# Fitting a nanobody to a cellobiose transporter subunit

The target was the IIA component of a cellobiose-family phosphotransferase system, machinery that bacteria use to import and phosphorylate sugars. The binding site was a helical surface, with hydrophobic side chains beside a more polar stretch.

Target sequence: MKKEDLQLAAFEIILNSGNARTLVHEAFNAMRDKNNQLAKQKLQEANDELLKAHQAQTDLLQEYANGTEIEMEIIMVHAQDHLMTTMTLREVAIEMLTLYQKVNEKGISS

Starting nanobody: DVQLVESGGGLVQAGGSLRLSCAASGFDFSNSDMYWGRQAPGKGREWVSGISPDESITAYASSVKGRFTISRDNAKNTLYLQMNNLKPEDTALYYCARTDTEEDGMVYWGQGTQVTVSS

Predicted structure:
């Protein structure tokens, strides 16, 4: 795999993961505003963006499995870290939505 | 406040050219990765092109490679997209976007500029 092709994959992962991270933060904002339906929508949209980033990663793994030599670049390591931390942030946000729903039912929020 | 303002869109016949601009403010443009994306009617937003801060890395979606050229002017905080040999399937609202993975890792999108390619 050419260095340029690896850099291209890294850009795609960073962009899609970053877009998902923005959507997760919008979901947190929606939770704070007691708009749980919007929060759910934002978390689903974030998942859709993460699937795009994950597809780029899957394509890279398929090239490796097909015998393509892949020279790891530090930008790709950074891209993978960005993807994994964003996936984790979304998982935490899903649990926080449940917590906000329980708090809002009991009138404890604020 | 991050602001991204796209311009240069319009109506053009197939085979024509347009040059899009994105004026950036409110962040460290010269140290940010910059992107162009687009959204065709009834479809989701798709990635078009990206460029590193020092311009050493440029990348293009396969559908536009060889026809579009991304560039930037760090002195003017401006991102460009030269679009040549335009096709009707290039019709979309074109957005510039900024990400800085060293800060918040989020992507900020502009409002977009409309490009319409008639057959």
């Amino acid at each position: 795999m050419k260095k340029e092709d690896l850099q291209l994959a890294a850009f795609e992962i960073i962009l899609n993961s970053g877009n998902a991270r923005t959507l997760v933060h919008e979901a947190f904002n929606a939770m704070r505003d007691k708009n749980n339906q919007l929060a759910k929508q934002k978390l689903q949209e974030a998942n859709d963006e993460l699937l795009k980033a994950h597809q780029a990663q899957t394509d890279l793994l398929q090239e490796y499995a097909n015998g393509t030599e892949i020279e790891m670049e530090i930008i790709m390591v950074h891209a993978q870290d960005h993807l994994m931390t964003t996936m984790t942030l979304r998982e935490v946000a899903i649990e926080m939505l449940t917590l906000y729903q329980k708090v809002n039912e009991k009138g404890i929020s604020s | 406040d991050v602001q991204l303002v796209e311009s240069g869109g319009g109506l053009v016949q197939a085979g024509g050219s347009l040059r899009l601009s994105c004026a950036a403010s409110g962040f460290d443009f010269s140290n940010s990765d910059m992107y162009w994306g687009r959204q065709a009617p009834g479809k989701g937003r798709e990635w078009v092109s990206g460029i590193s801060p020092d311009e050493s890395i440029t990348a293009y979606a396969s559908s536009v490679k060889g026809r579009f050229t991304i560039s930037r002017d760090n002195a003017k905080n401006t991102l460009y997209l030269q679009m040549n040999n335009l096709k009707p399937e290039d019709t979309a609202l074109y957005y510039c976007a900024r990400t800085d993975t060293e800060e918040d890792g989020m992507v900020y999108w502009g409002q977009g500029t409309q490009v319409t390619v008639s057959s």

All structures and binding effects described here were computed, and none was measured. Numbering runs sequentially along each chain, without an antibody scheme.

In the starting model, the nanobody's Asp33, Tyr35, Trp47, Ile57 and Ala59 gathered around the target's Leu8, Phe11 and Leu15. Its third binding loop, CDR3, lay along the target from Ile14 to His25 and reached across to His78 and His82. At each step, a script mutated the best design so far.

## CDR3 and the polar stretch

Step 1 evaluated lysine in place of the nanobody's Met106, and the predicted effect on binding was unfavorable. Methionine had rested against the target's Arg21, Thr22 and His25. The variant could not be placed reliably on the target, so the cause stayed unclear.

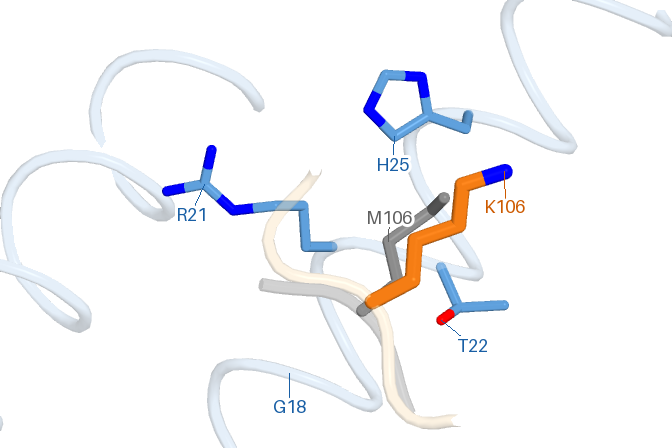
Lysine (orange) in place of Met106 (gray), with the target's Gly18, Arg21, Thr22 and His25 in blue. The close-ups each come from a single predicted structure, whose polar contacts are dashed; the text follows the consensus of the predictions, so the two can differ.

In step 2, serine in place of Met106 pushed predicted binding downward. No dependable structure emerged, but serine may have been too short to cover the surface that methionine had reached.

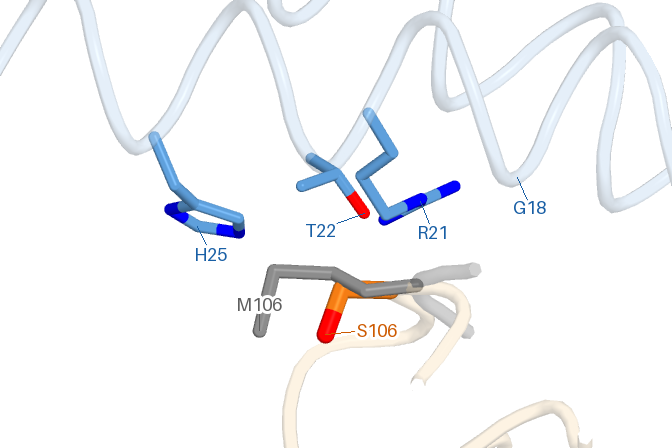
Serine in place of Met106, with the target's Arg21, Thr22 and His25.

Glutamate in place of Met106, step 3, appeared detrimental to modelled binding. An acid could in principle pair with the target's Arg21, but the complex was too uncertain to show any such pairing.

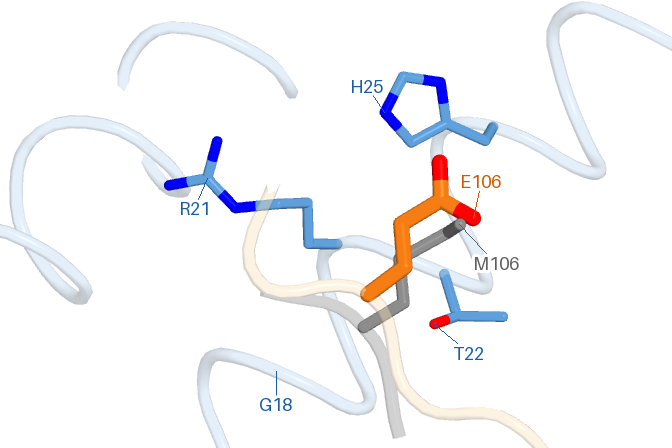
Glutamate in place of Met106, with the target's Arg21, Thr22 and His25.

Step 4 tested asparagine in place of Ser52 and leucine in place of both Thr101 and Met106, and the computed call was unfavorable. Thr101 had hydrogen-bonded to the target's His78, which a leucine side chain cannot do. With an uncertain structure and several mutations, however, none could be singled out.

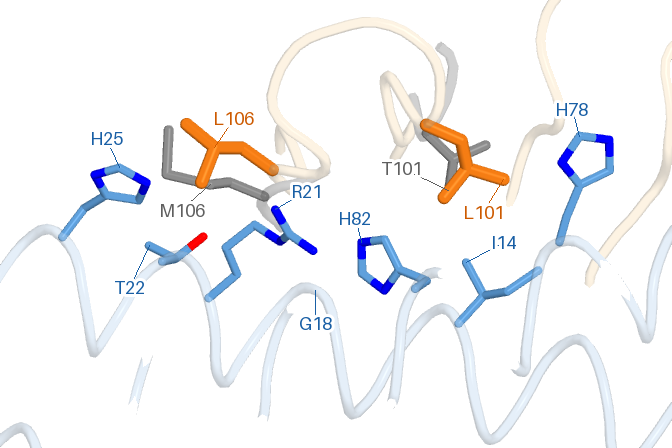
Leucine in place of Thr101 and Met106, with the target's Arg21, His25, His78 and His82.

## CDR2 and its neighboring loops

Step 5 put leucine in place of Ile51, valine in place of Ile57 and aspartate in place of Ala59, which lowered predicted binding. Ala59 had sat against the target's Leu8 and Phe11. Burying a charge there could be costly, though no trustworthy model was available to support that idea.

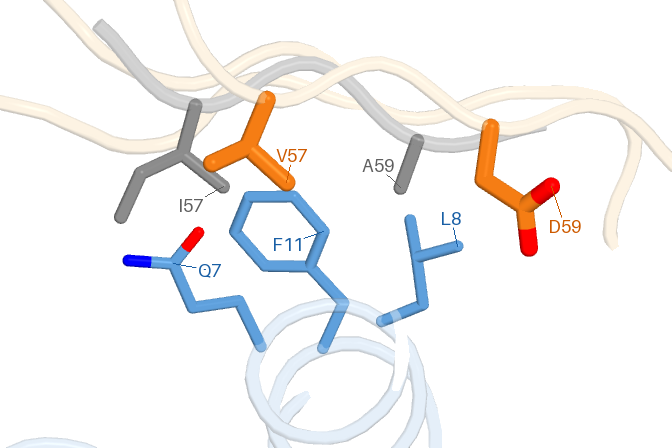
Valine in place of Ile57 and aspartate in place of Ala59, with the target's Gln7, Leu8 and Phe11.

In step 6, glutamine in place of both Ile57 and Thr101, with asparagine in place of Met106, looked harmful to computed binding. Ile57 had leaned on the target's Gln7 and Phe11. Polar amides may have replaced the old packing poorly, but their positions were unresolved.

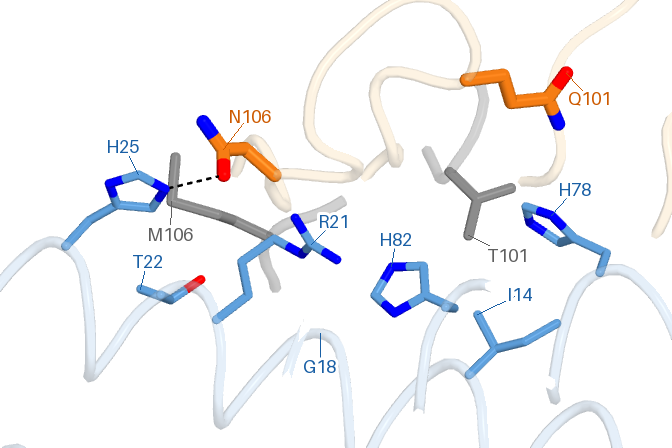
Glutamine in place of Thr101 and asparagine in place of Met106, with the target's Arg21, His25, His78 and His82.

Step 7 assessed tryptophan in place of Ile57, and the prediction was unfavorable. The nanobody found no convincing orientation, perhaps because the large ring fitted poorly beside the target's Gln7 and Phe11.

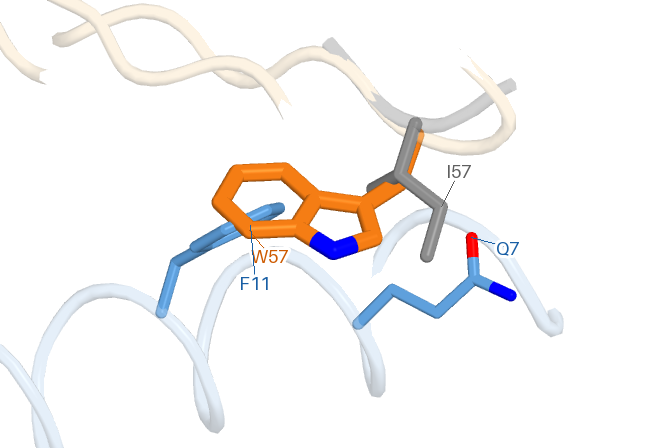
Tryptophan in place of Ile57, overlaid on the earlier design's pose, with the target's Gln7 and Phe11.

Step 8 combined histidine in place of Asp33, asparagine in place of Ser52 and proline in place of Thr101. Basically, predicted binding went nowhere. Histidine kept aspartate's contact with the target's Phe11, and position 52 still only grazed that ring. Proline gave up the target's His78 and His82, suggesting that those contacts were dispensable or compensated. The starting nanobody remained the best design so far.

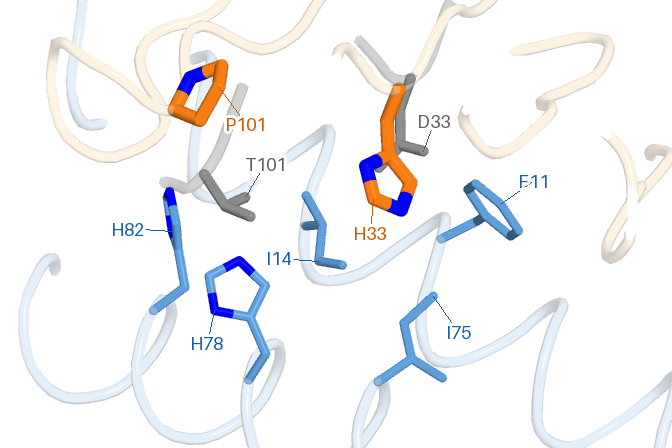
Histidine in place of Asp33 and proline in place of Thr101, with the target's Phe11, His78 and His82.

## The helix face around the target's Gly18

In step 9, arginine in place of Ser52, valine in place of Thr99 and alanine in place of Val107 appeared beneficial to modelled binding. Arginine reached the target's Phe11 and Ile75. Val99, with a methyl where threonine had a hydroxyl, added the target's Leu15 and Gly18 to the existing Ile14 contact.

Ala107 let go of the target's Leu15 but gained a backbone-to-backbone hydrogen bond with Gly18, so a smaller side chain may have let the loop settle closer. The credit could not be divided, and all three mutations were carried forward.

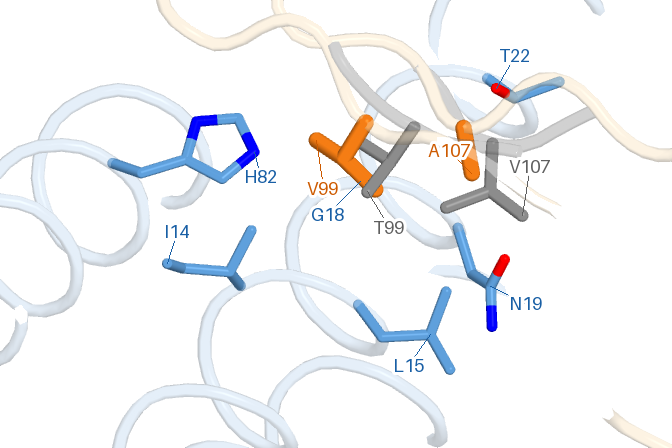
Valine in place of Thr99 and alanine in place of Val107, with the target's Ile14, Leu15, Gly18 and Thr22.

Step 10 evaluated arginine in place of Gly50, threonine in place of Asp104 and serine in place of Ala107, and the computed call was strongly unfavorable. Gly50 had just brushed the target's Phe11, and Asp104 its Arg21. Arginine may have lacked room, although the new complex was too uncertain to tell.

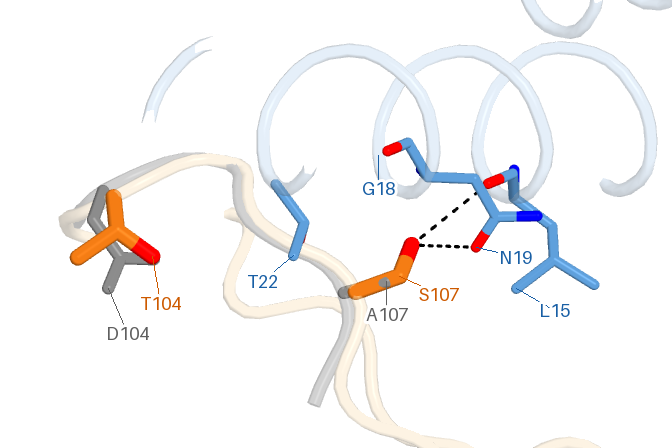
Threonine in place of Asp104 and serine in place of Ala107, with the target's Gly18, Asn19 and Thr22.

In step 11, asparagine in place of Arg52, threonine in place of Val99 and isoleucine in place of Thr101 pushed expected binding downward. Position 52 lost its hold on the target's Phe11 and Ile75, and position 99 kept only Leu15. The nanobody's Tyr35 also lost a hydrogen bond to the target's Phe11 backbone. Isoleucine's new contact with the target's Ile14 apparently did not compensate.

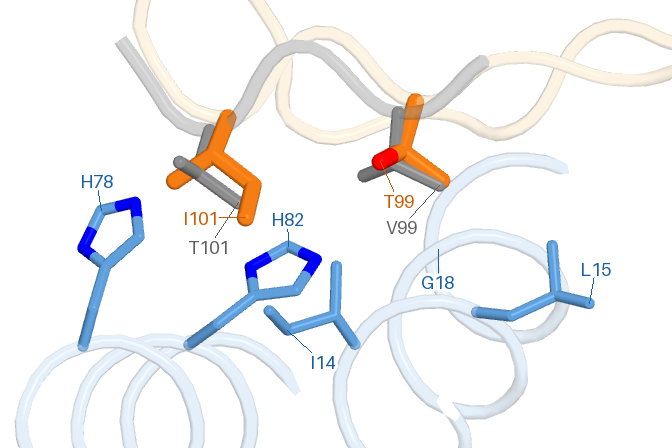
Threonine in place of Val99 and isoleucine in place of Thr101, with the target's Ile14, Leu15, His78 and His82.

## CDR1 beside the target's Phe11

Step 12 brought leucine in place of Asp33, isoleucine in place of Tyr35 and valine in place of Gly50, which seemed highly detrimental to predicted binding. Tyr35 had lain against the target's Phe11 and Leu15 while hydrogen-bonding to the Phe11 backbone. Isoleucine has no hydroxyl for that bond, one possible problem in a variant that could not be positioned reliably.

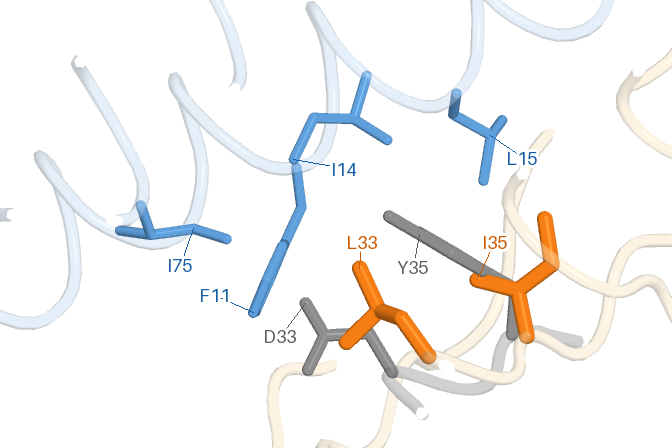
Leucine in place of Asp33 and isoleucine in place of Tyr35, with the target's Phe11, Ile14, Leu15 and Ile75.

Step 13 tested tryptophan in place of Asp33, and the prediction was favorable. Aspartate had by then only skimmed the target's Phe11, whereas tryptophan spread over Phe11, Ile14, Ile75 and His78. The nanobody's Trp47 also gained a hydrogen bond to the target's Glu12. A broad aromatic ring probably suited this largely hydrophobic patch better than a short acid. Here the gain belonged to a single mutation, which joined the best design so far.

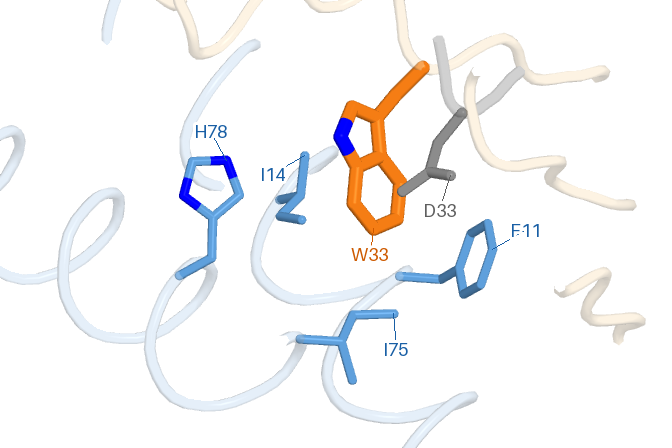
Tryptophan in place of Asp33, with the target's Phe11, Ile14, Ile75 and His78.

In step 14, tyrosine in place of Trp33, proline in place of Thr101 and valine in place of Ala107 drove computed binding sharply downward. Positions 33 and 101 both lost the target's His78, while valine kept the backbone hydrogen bonds and added the target's Leu15. These modest shifts did not readily explain so large a drop.

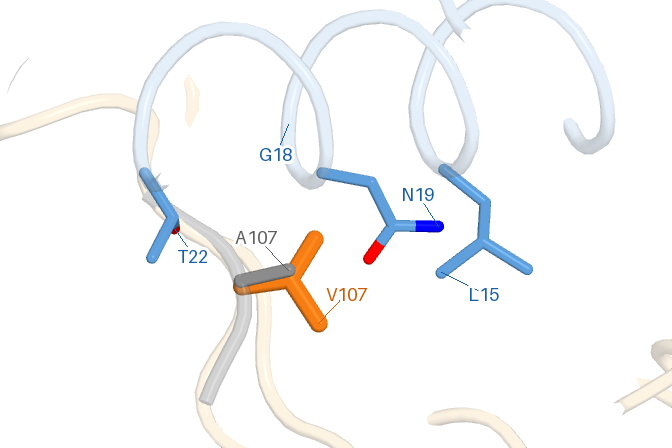
Valine in place of Ala107, with the target's Leu15, Gly18, Asn19 and Thr22.

## The base of CDR2 and the flank of CDR3

Alanine in place of Gly50, step 15, appeared very damaging to modelled binding. The added methyl pressed on the target's Phe11, and the nanobody's Thr101 lost contact with the target's His82. Even this small addition may have shifted how the nanobody sat.

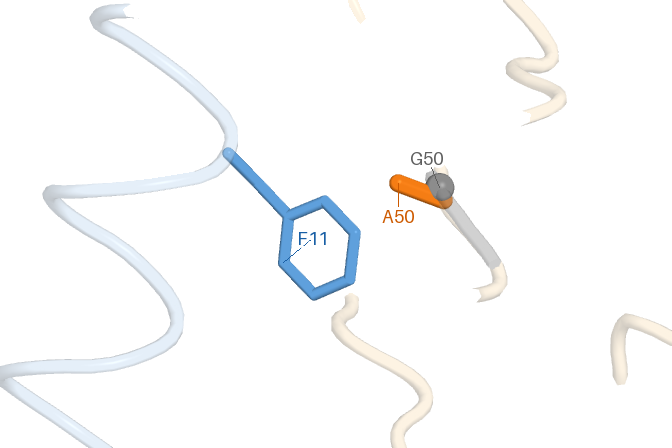
Alanine in place of Gly50, with the target's Phe11.

Step 16 assessed alanine in place of Gly50, tryptophan in place of Ile51 and lysine in place of Met106, and the computed call was neutral. Alanine again met the target's Phe11, tryptophan hardly reached it, and lysine kept methionine's partners. The nanobody's Tyr35 gained a hydrogen bond to the target's Leu15 backbone, while Thr101 left the target's His78. The accompanying mutations apparently offset alanine's cost, but the variant was not kept.

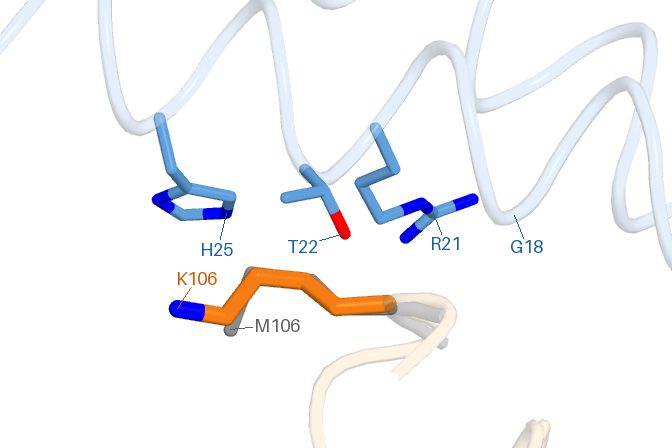
Lysine in place of Met106, with the target's Arg21, Thr22 and His25.

In step 17, aspartate in place of both Ser56 and Glu102, with lysine in place of Met106, left predicted binding basically unmoved. Position 56 still had no lasting contact, and position 102 only grazed the target's His78. Lysine lay along the target's Arg21, Thr22 and His25, its long carbon chain plausibly standing in for methionine. The best design so far was unchanged.

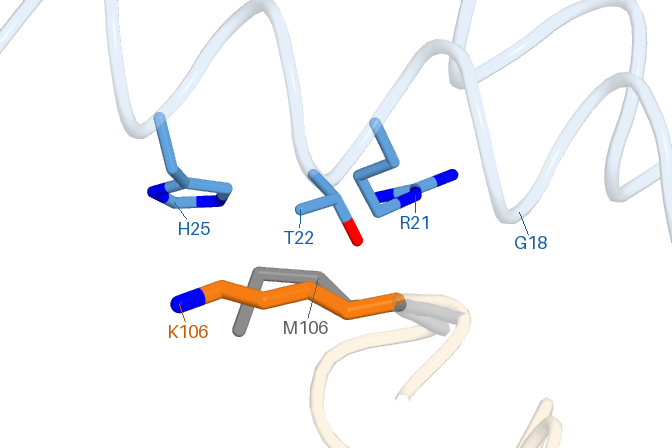
Lysine in place of Met106, beside the target's Gly18, Arg21, Thr22 and His25.

Phenylalanine in place of Gly50, step 18, looked severely detrimental to expected binding. The ring contacted the target's Leu8 and Phe11, and the nanobody's Arg45 gained a salt bridge to the target's Glu49. But the nanobody's Trp33 came away from the target's Ile14 and Ile75, and Trp47 lost its hydrogen bond to the target's Glu12. The extra bulk may have tilted the whole interface.

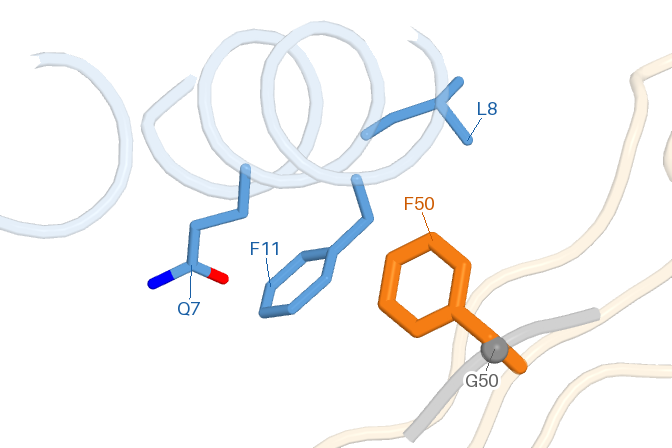
Phenylalanine in place of Gly50, with the target's Gln7, Leu8 and Phe11.

Step 19 evaluated tryptophan in place of Ile51, aspartate in place of Ser56 and lysine in place of Met106, and the prediction was favorable. The mutated positions' own contacts were unchanged and did not explain the gain. Elsewhere, the nanobody's Tyr35 gained a hydrogen bond to the target's Leu15 backbone, while its Trp47 and Val99 settled against the target's Leu15 and Gly18, respectively. Its Ile57 left the target's Phe11, and its Thr101 left the target's His78. A subtle reseating may have helped, and the mutations were kept together.

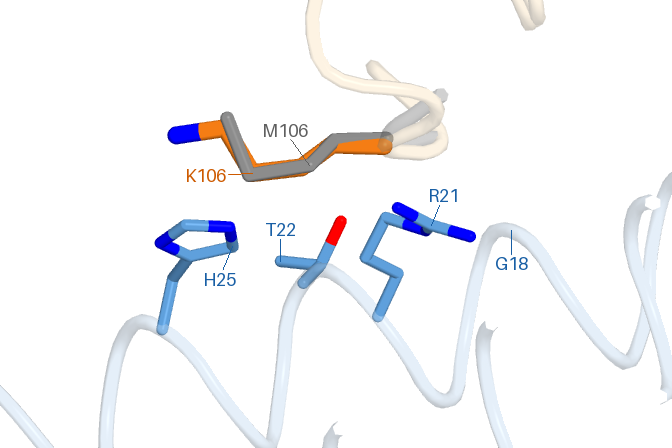
Lysine in place of Met106, shown with the target's Gly18, Arg21, Thr22 and His25.

## The whole interface

The design from step 19 was the best overall, and was predicted to bind far better than the starting nanobody. Its new residues were Trp33, Trp51, Arg52, Asp56, Val99, Lys106 and Ala107.

Final nanobody: DVQLVESGGGLVQAGGSLRLSCAASGFDFSNSWMYWGRQAPGKGREWVSGWRPDEDITAYASSVKGRFTISRDNAKNTLYLQMNNLKPEDTALYYCARVDTEEDGKAYWGQGTQVTVSS

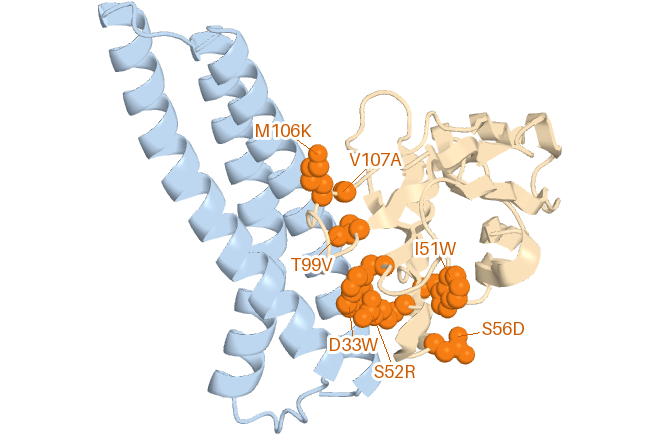
The final complex, with the target in pale blue, the nanobody in pale orange and the changed side chains as orange spheres.

The predictions favored aromatic cover for the target's Phe11, Ile14, Leu15 and Ile75. On the nanobody, that meant tryptophan at 33, the one improvement shown in isolation, alongside Tyr35, Trp47 and Trp109, which combined packing with hydrogen bonds. Long Arg52, hydrophobic Val99 and small Ala107 were favored as a group, with the CDR3 backbone bonding to the target's Gly18, Thr22 and His82. The bond from the nanobody's Thr101 to the target's His78 appeared expendable.

At nanobody position 106, the models favored a long, flexible side chain, although context mattered: lysine hurt the starting design yet was accommodated in later combinations. They argued against serine or glutamate there, and against tryptophan at 57, at least in the starting design. Above all, they favored leaving glycine at 50, beside the target's Phe11. No variant with a side chain there improved predicted binding, and all but one made it much worse.